# Interface mutations in a minibinder against a Methanospirillum protein adenylyltransferase

## The starting design

The starting design is a 65-residue, three-helix minibinder that sits against a Methanospirillum protein adenylyltransferase mainly through helices 1 and 3.

Target sequence: MKKKEEVISVLKEKRSDLIQKYHITRIGIFGSVIHDLTGQGSDIDILVDFSDDASLLDHSGLKIYLEKIFGEPVDVVPERAIRAEIRNPILSNVVYI

Starting binder: MEEVEFFKEPFKELLKFLKFYAGDEEAVDEYEEALDEILNNADSEEAREKAFRRVNAAWKRIIRQ

This is the structural model for those sequences.
């Protein structure tokens, strides 16, 4: 019914393929925290933790793939990259898949 | 070579968000500098691959934070 629930369902279905193809170890969805802080960004915000084998192509490719699947802009945010002042607001709102 | 050409726009979009959320500002500056080489100066496959390795190394620093 709600868009967030639809996104969660799709991510759960594709989880194993995403982990293997894009070299991620963890994936979650969080609300519009970045949009609320900046006034820009997308409604679909994905939190990921990349493995040491990952490259910039994995980050970019995942973003492109998810945008194709959901038909709208998607932010893919690496968990370890997040600056301290916005880390807790993001992590407290994540639904891990 | 084809991956670099295809991903130029996605790399530019990521820079915008990296400037906002990343904690390692020096690494983001390196990412931007190397990306400018891809966009403006790399005129051979070898030069583009070299610049990509720099962008990717900066990216790895950013995500290890």
């Amino acid at each position: 019914m709600k868009k967030k629930e639809e996104v969660i369902s799709v991510l759960k279905e594709k989880r194993s393929d995403l982990i293997q193809k894009y070299h991620i170890t963890r994936i979650g969805i969080f609300g519009s925290v970045i949009h609320d802080l900046t006034g820009q960004g997308s409604d679909i915000d994905i939190l990921v933790d990349f493995s040491d084998d990952a490259s910039l192509l994995d980050h970019s490719g995942l973003k492109i793939y998810l945008e194709k699947i959901f038909g709208e802009p998607v932010d893919v945010v690496p968990e370890r990259a997040i600056r301290a002042e916005i880390r807790n607001p993001i992590l407290s709102n994540v639904v891990y898949i | 070579m084809e991956e670099v050409e295809f991903f130029k726009e996605p790399f530019k979009e990521l820079l915008k968000f990296l400037k906002f959320y990343a904690g390692d500002e020096e690494a983001v500056d390196e990412y931007e500098e190397a990306l400018d080489e891809i966009l403006n100066n790399a005129d051979s496959e070898e030069a583009r691959e070299k610049a990509f390795r720099r962008v990717n190394a900066a990216w790895k620093r950013i995500i290890r934070q």

On binder helix 1, Phe7, Pro10, Phe11 and Leu14 cover the target helix spanning Leu56 to Ile64, while binder Phe20 and Tyr21 reach the target's Arg83 loop. From helix 3, binder Trp59 lies against target Phe50, Leu56 and His59.

Structures and outcomes are computed, not measured: binding changes reflect how a predictive model rates each interface. Each step mutates the best design so far, called the incumbent.

## Step 1: F17L and I63V

Together, F17L and I63V outperform the start in silico and are carried forward. Binder Leu17 still touches target Asp75, and the smaller Val63 keeps target Pro78 but loses Phe50. Binder Arg64 gains a hydrogen bond to the backbone of target Asp52. This step alone cannot apportion the credit.

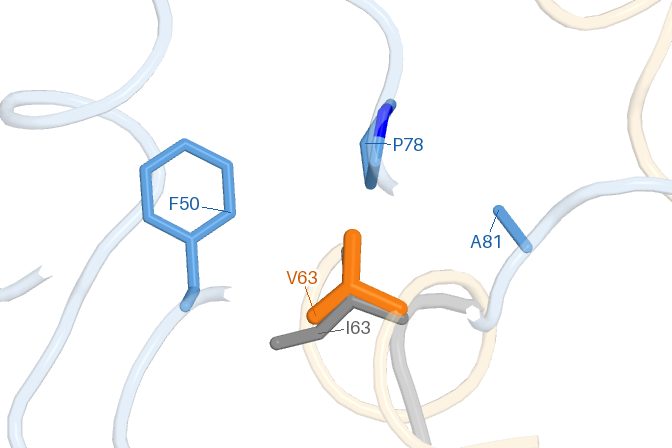
I63V beside target Phe50, Pro78 and Ala81, with the old side chain gray, the new one orange and target residues blue. Dashes in these pictures mark polar contacts in a single prediction; a bond that most other predictions lack is treated as absent in the text.

## Step 2: P10Y and V63I

The combination of P10Y and V63I is predicted to be very damaging. Binder Tyr10 trades target Ile64 for Leu56, His59, Ser60 and Lys63, but binder Phe7 and Phe11 both lose target Ser60. The bulky ring may displace its neighbours. Binder Ile63 retains target Pro78.

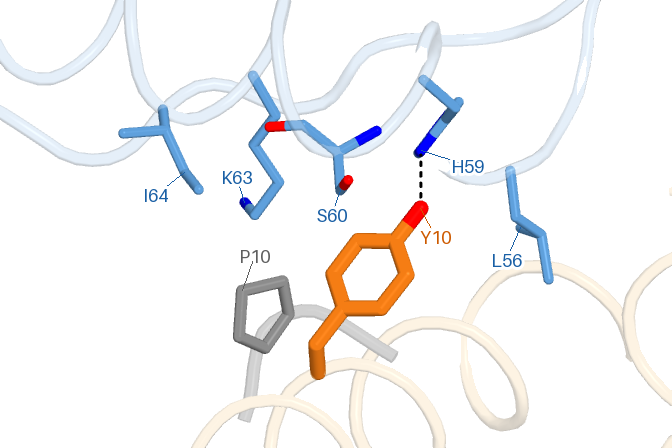
P10Y with target Leu56, His59, Ser60, Lys63 and Ile64.

## Step 3: F7V and L14R

With F7V and L14R, the design comes out far behind in the prediction and cannot be placed reliably on the target. Both original residues rest on the target helix, so shrinking one and charging the other plausibly disrupts that packing.

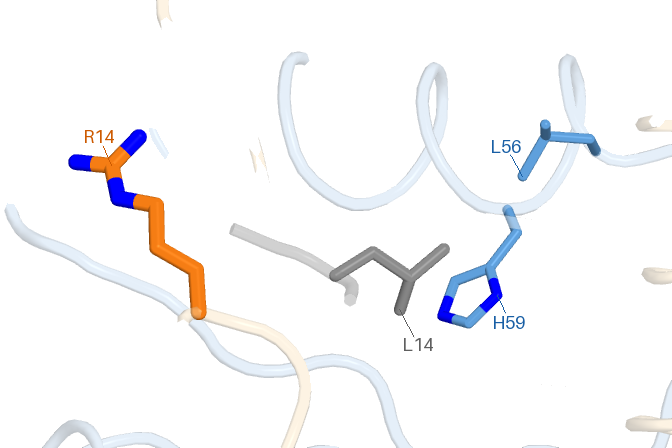
L14R, laid onto the earlier design's pose, near target Leu56 and His59.

## Step 4: G23R

G23R is predicted to be harmless, with no real advantage, and is not kept. This binder loop position retains its backbone hydrogen bond with target Ala81 and now touches target Arg83, which also forms a salt bridge with binder Glu25. The added contacts apparently contribute little overall.

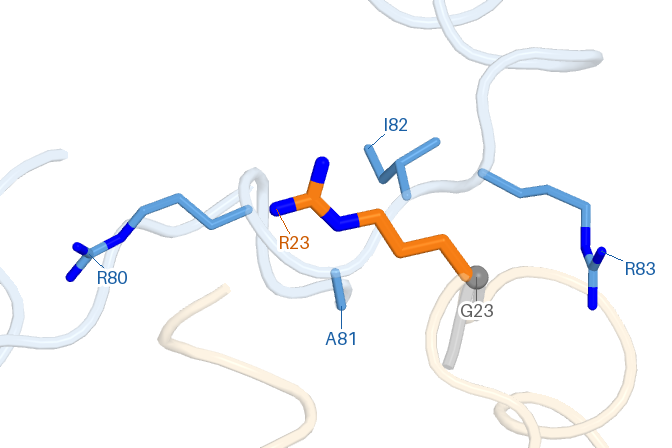
G23R beside target residues Arg80 to Arg83.

## Step 5: F11T and W59T

F11T with W59T is expected to give a much weaker binder, and no dependable pose emerges. Both aromatic rings cover target Leu56 in the incumbent, and small, polar threonines probably cannot replace that hydrophobic surface.

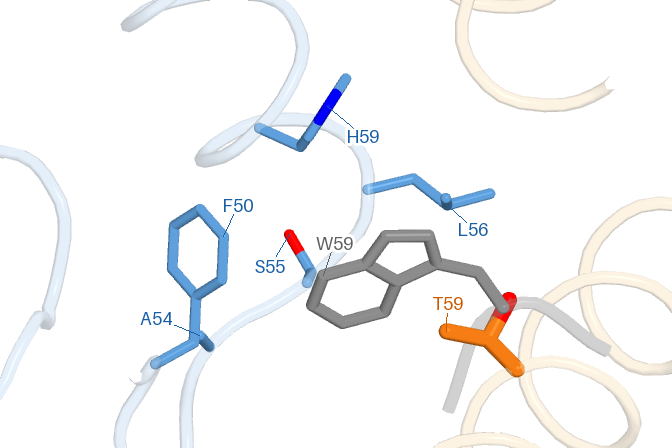
W59T with target Phe50, Leu56 and His59.

## Step 6: F6D and F7H

Pairing F6D with F7H is predicted to be advantageous, and both enter the incumbent. Binder Asp6 largely gives up target Ile64. Binder His7 preserves the packing against target Leu57, Ser60 and Ile64 and adds a hydrogen bond to that serine. A polar ring may suit a hydroxyl flanked by hydrophobic residues, although neither mutation is tested alone.

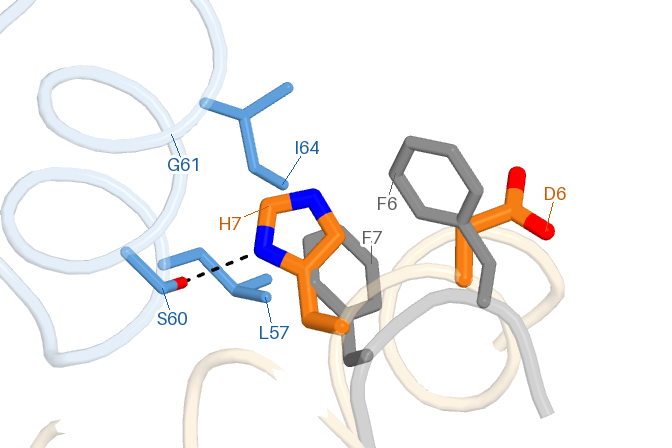
F7H and F6D near target Leu57, Ser60, Gly61 and Ile64.

## Step 7: A22K and W59Y

The A22K and W59Y variant underperforms in silico. In the binder loop, Lys22 gains a backbone hydrogen bond with target Ala81. Binder Tyr59 keeps the hydrogen bond to target His59 but no longer reaches target Phe50 or Ala54.

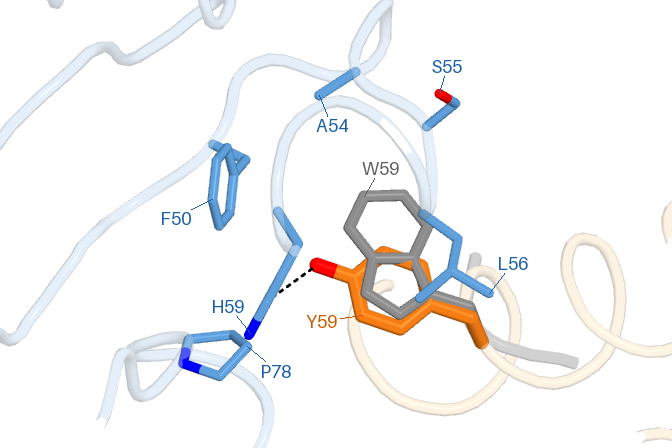
W59Y with target Phe50, Ala54, Leu56 and His59.

## Step 8: V4M and W59Y

V4M with W59Y also comes out behind in the prediction. Binder position 4 has no consistent target contact before or after, and Tyr59 again loses target Phe50 and Ala54. The shared tyrosine is the likelier cause of both results.

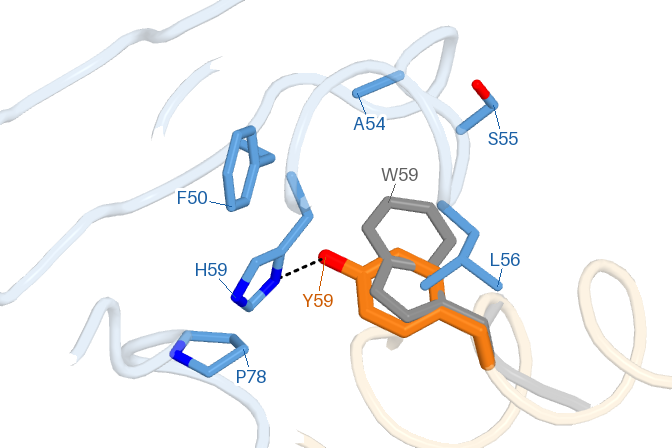
W59Y beside target Phe50, Ser55, His59 and Pro78.

## Step 9: W59H

W59H is predicted to be tolerated, leaving the incumbent in place. The binder's histidine keeps target Leu56 and the hydrogen bond to target His59, while losing target Phe50, Ala54 and Ser55. Lost packing alone therefore does not explain the tyrosine results.

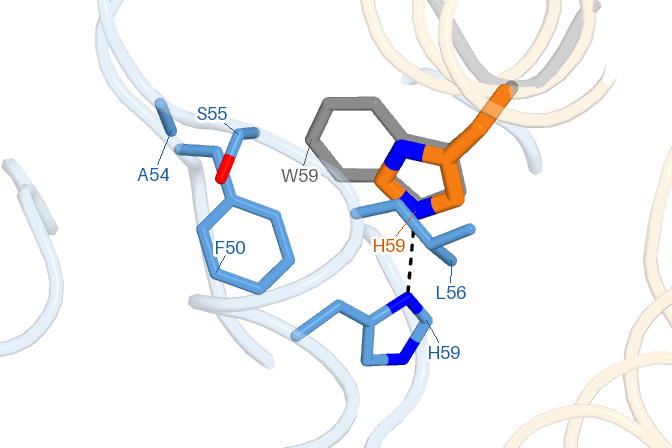
W59H with target Phe50, Leu56 and His59.

## Step 10: W59M and K60F

W59M plus K60F is predicted to be very harmful. Binder Met59 leaves the tryptophan's site for target Pro78, and Phe60 loses the lysine's marginal contact with target Ala54. A flexible chain may substitute poorly for a ring at position 59, but the two effects are not separated.

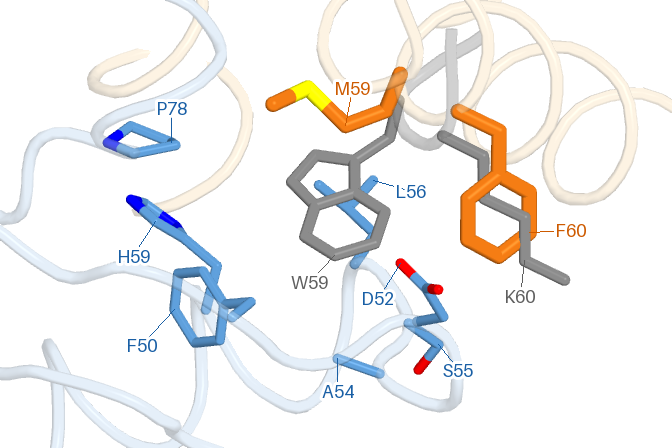
W59M and K60F near target Phe50, Ala54, His59 and Pro78.

## Step 11: E13M

E13M comes out about level in the prediction and is not retained. Binder Met13 still lies against target Lys63. It removes both a salt bridge to that lysine and a like-charge approach to target Glu67, changes that may offset each other.

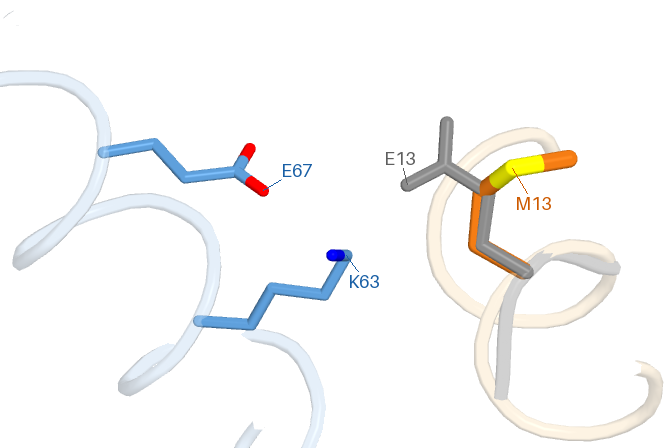
E13M with target Lys63 and Glu67.

## Step 12: E3I and N56Y

The design carrying E3I and N56Y underperforms by a wide margin in silico. Binder Ile3 loses target Leu57. Binder Tyr56 touches target Leu56 but lacks the asparagine's hydrogen bond to its backbone, a bond that may help position helix 3.

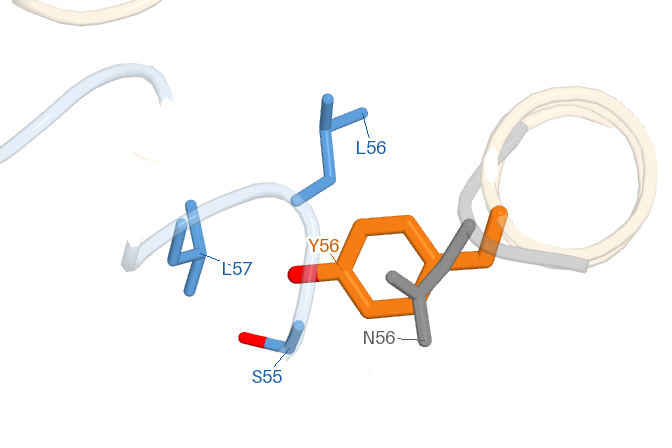
N56Y beside target Ser55, Leu56 and Leu57.

## Step 13: A22L

A22L alone is predicted to be severely damaging. Where the alanine only grazes target Ala81, the leucine presses against it, and binder Tyr21 and Gly23 lose their packing and backbone hydrogen bond, respectively, with that residue. The larger side chain probably pushes the binder loop out of register.

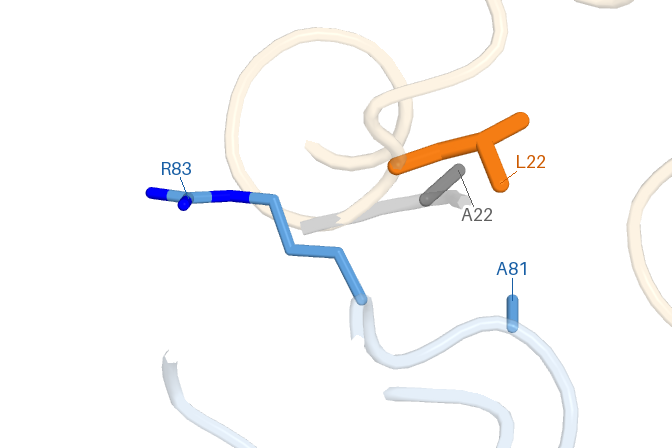
A22L with target Ala81 and Arg83.

## Step 14: E3K and W59F

E3K and W59F together roughly match the incumbent in silico and are not kept. Binder Lys3 only brushes target Leu57. Binder Phe59 covers target Phe50, Ser55, Leu56 and His59 without a hydrogen bond, suggesting that the tryptophan's bond is dispensable.

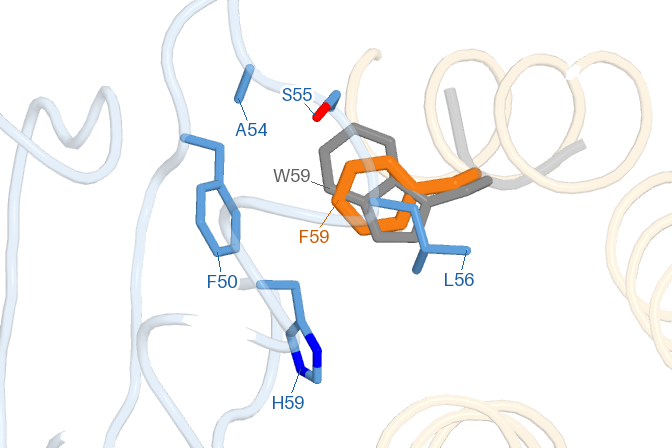
W59F with target Phe50, Ser55, Leu56 and His59.

## Step 15: D6E and Y21M

A much weaker binder is expected from D6E with Y21M. Binder Glu6 makes no lasting target contact. Binder Met21 keeps the backbone hydrogen bond with target Arg83 but trades target Pro78 and Ala81 for Ile82 and Ile86. Its place in the interface makes it the likelier cause.

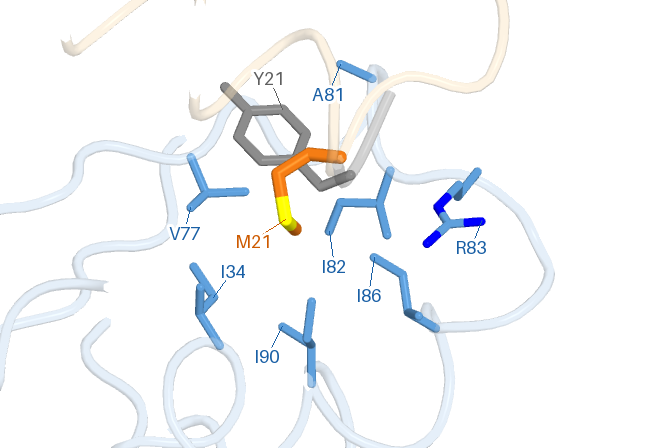
Y21M near target Val77, Ala81, Ile82, Arg83 and Ile86.

## Step 16: L14I

L14I comes out ahead in the prediction and joins the incumbent. Binder Ile14 adds target Leu56 to its contacts with target His59 and Ser60, while binder Leu17 and Leu18 gain target Val77 and Pro78, respectively. Branching nearer the backbone may seat helix 1 better, even though binder Tyr21 gives up target Pro78 and Ala81.

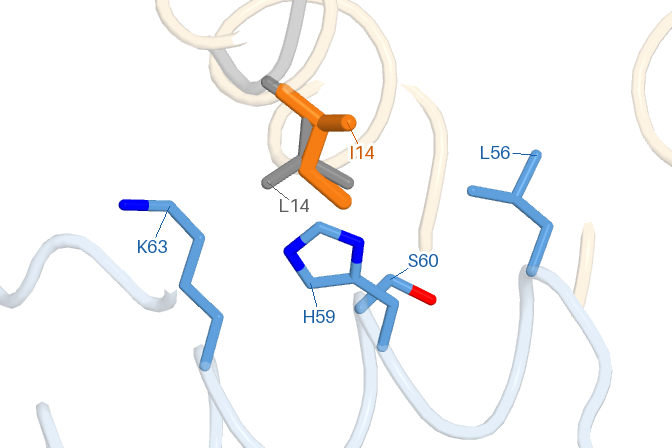
L14I with target Leu56, His59, Ser60 and Lys63.

## Step 17: F20I and W59N

Combining F20I and W59N is predicted to be highly harmful. Binder Ile20 leaves the hydrophobic target residues Ile34 and Ile86 for the more polar Thr38 and Gln40, and binder Asn59 retains only target Leu56. Either loss of aromatic packing could be responsible.

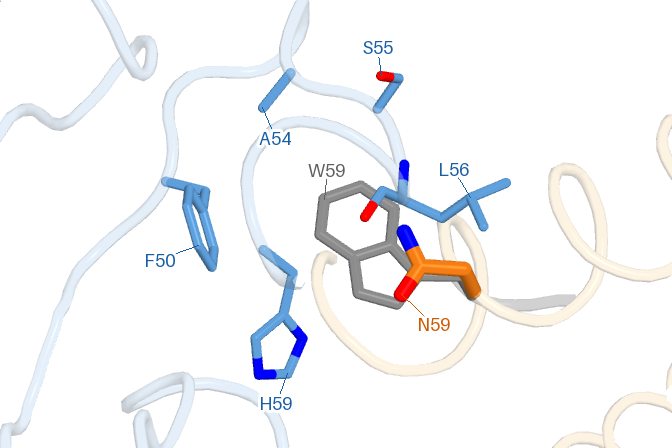
W59N beside target Phe50, Leu56 and His59.

## Step 18: L17F

The reversion L17F underperforms in silico. Binder Phe17 keeps target Val77 but loses Asp75, and binder Leu18 loses target Pro78. This single mutation supports leucine in the current background, perhaps because it leaves its neighbours more room.

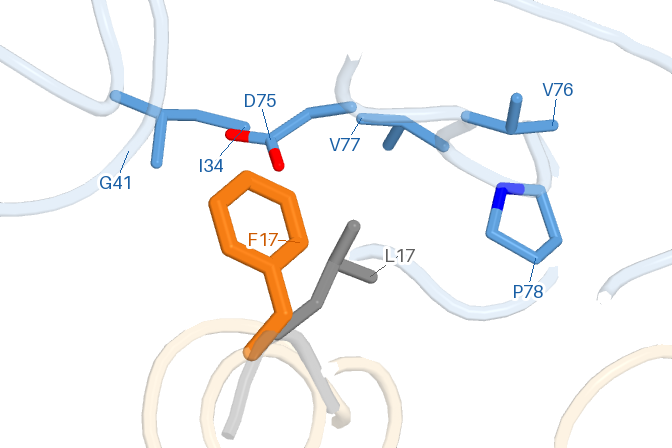
L17F with target Asp75, Val77 and Pro78.

## Step 19: Y21I

Y21I is predicted to be tolerated, and the incumbent stands. Binder Ile21 loses target Phe30, Val77 and Ile90 but keeps target Ile34, Ile86 and the backbone hydrogen bond with Arg83. A ring thus appears unnecessary here, and the contacts do not clearly explain why the methionine variant fares so differently.

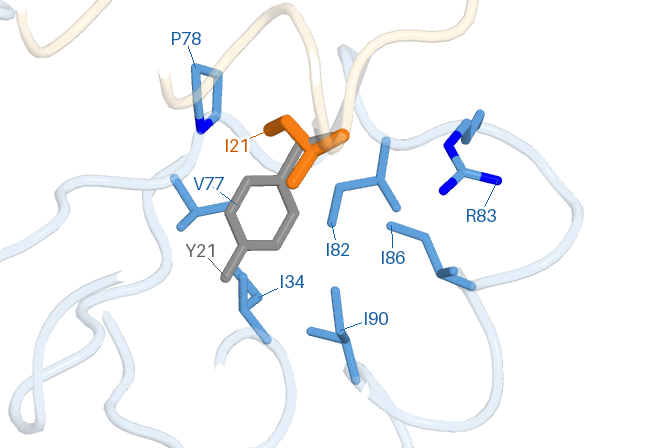
Y21I near target Ile34, Val77, Arg83, Ile86 and Ile90.

## The final design

The best design is the incumbent from step 16, carrying F6D, F7H, L14I, F17L and I63V. It is expected to be a much stronger binder than the start, and its interface is predicted with confidence.

Final binder: MEEVEDHKEPFKEILKLLKFYAGDEEAVDEYEEALDEILNNADSEEAREKAFRRVNAAWKRIVRQ

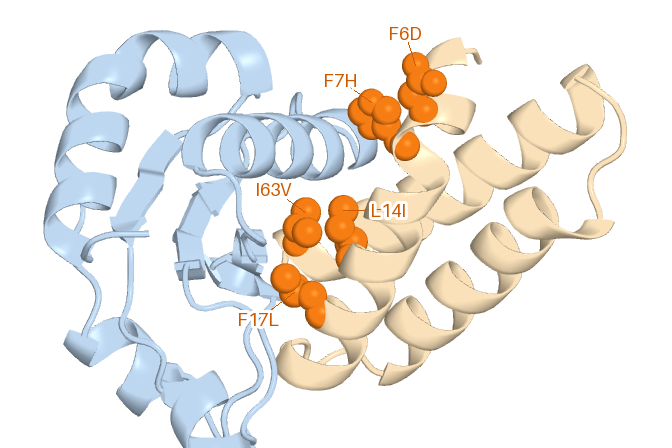
The final complex, with the target pale blue, the binder pale orange and side chains that differ from the start as orange spheres.

## What the target wants from a binder

The predictions favor mostly hydrophobic coverage of the target helix from Leu56 to Ile64, supplied by binder Pro10, Phe11, Ile14 and Phe52. Binder His7, introduced alongside Asp6, adds a hydrogen bond to target Ser60. Shape matters: isoleucine is preferred over leucine at binder position 14, and leucine over phenylalanine at 17.

At binder position 59, the predictions accept tryptophan, histidine or phenylalanine against target Leu56 and His59. Variants with tyrosine, threonine, methionine or asparagine fall behind, although each carries a second mutation.

Near the target's Arg83 loop, the favored arrangement places binder Phe20 and a tyrosine or isoleucine at 21 against target Ile34 and Ile86, with backbone hydrogen bonds to target Ala81 and Arg83. Leucine at binder position 22 is the clearest thing to avoid. Paired mutations also caution against tyrosine at binder positions 10 or 56, and against losing hydrophobic packing at 7, 11 and 14. Adding or removing peripheral salt bridges makes little predicted difference.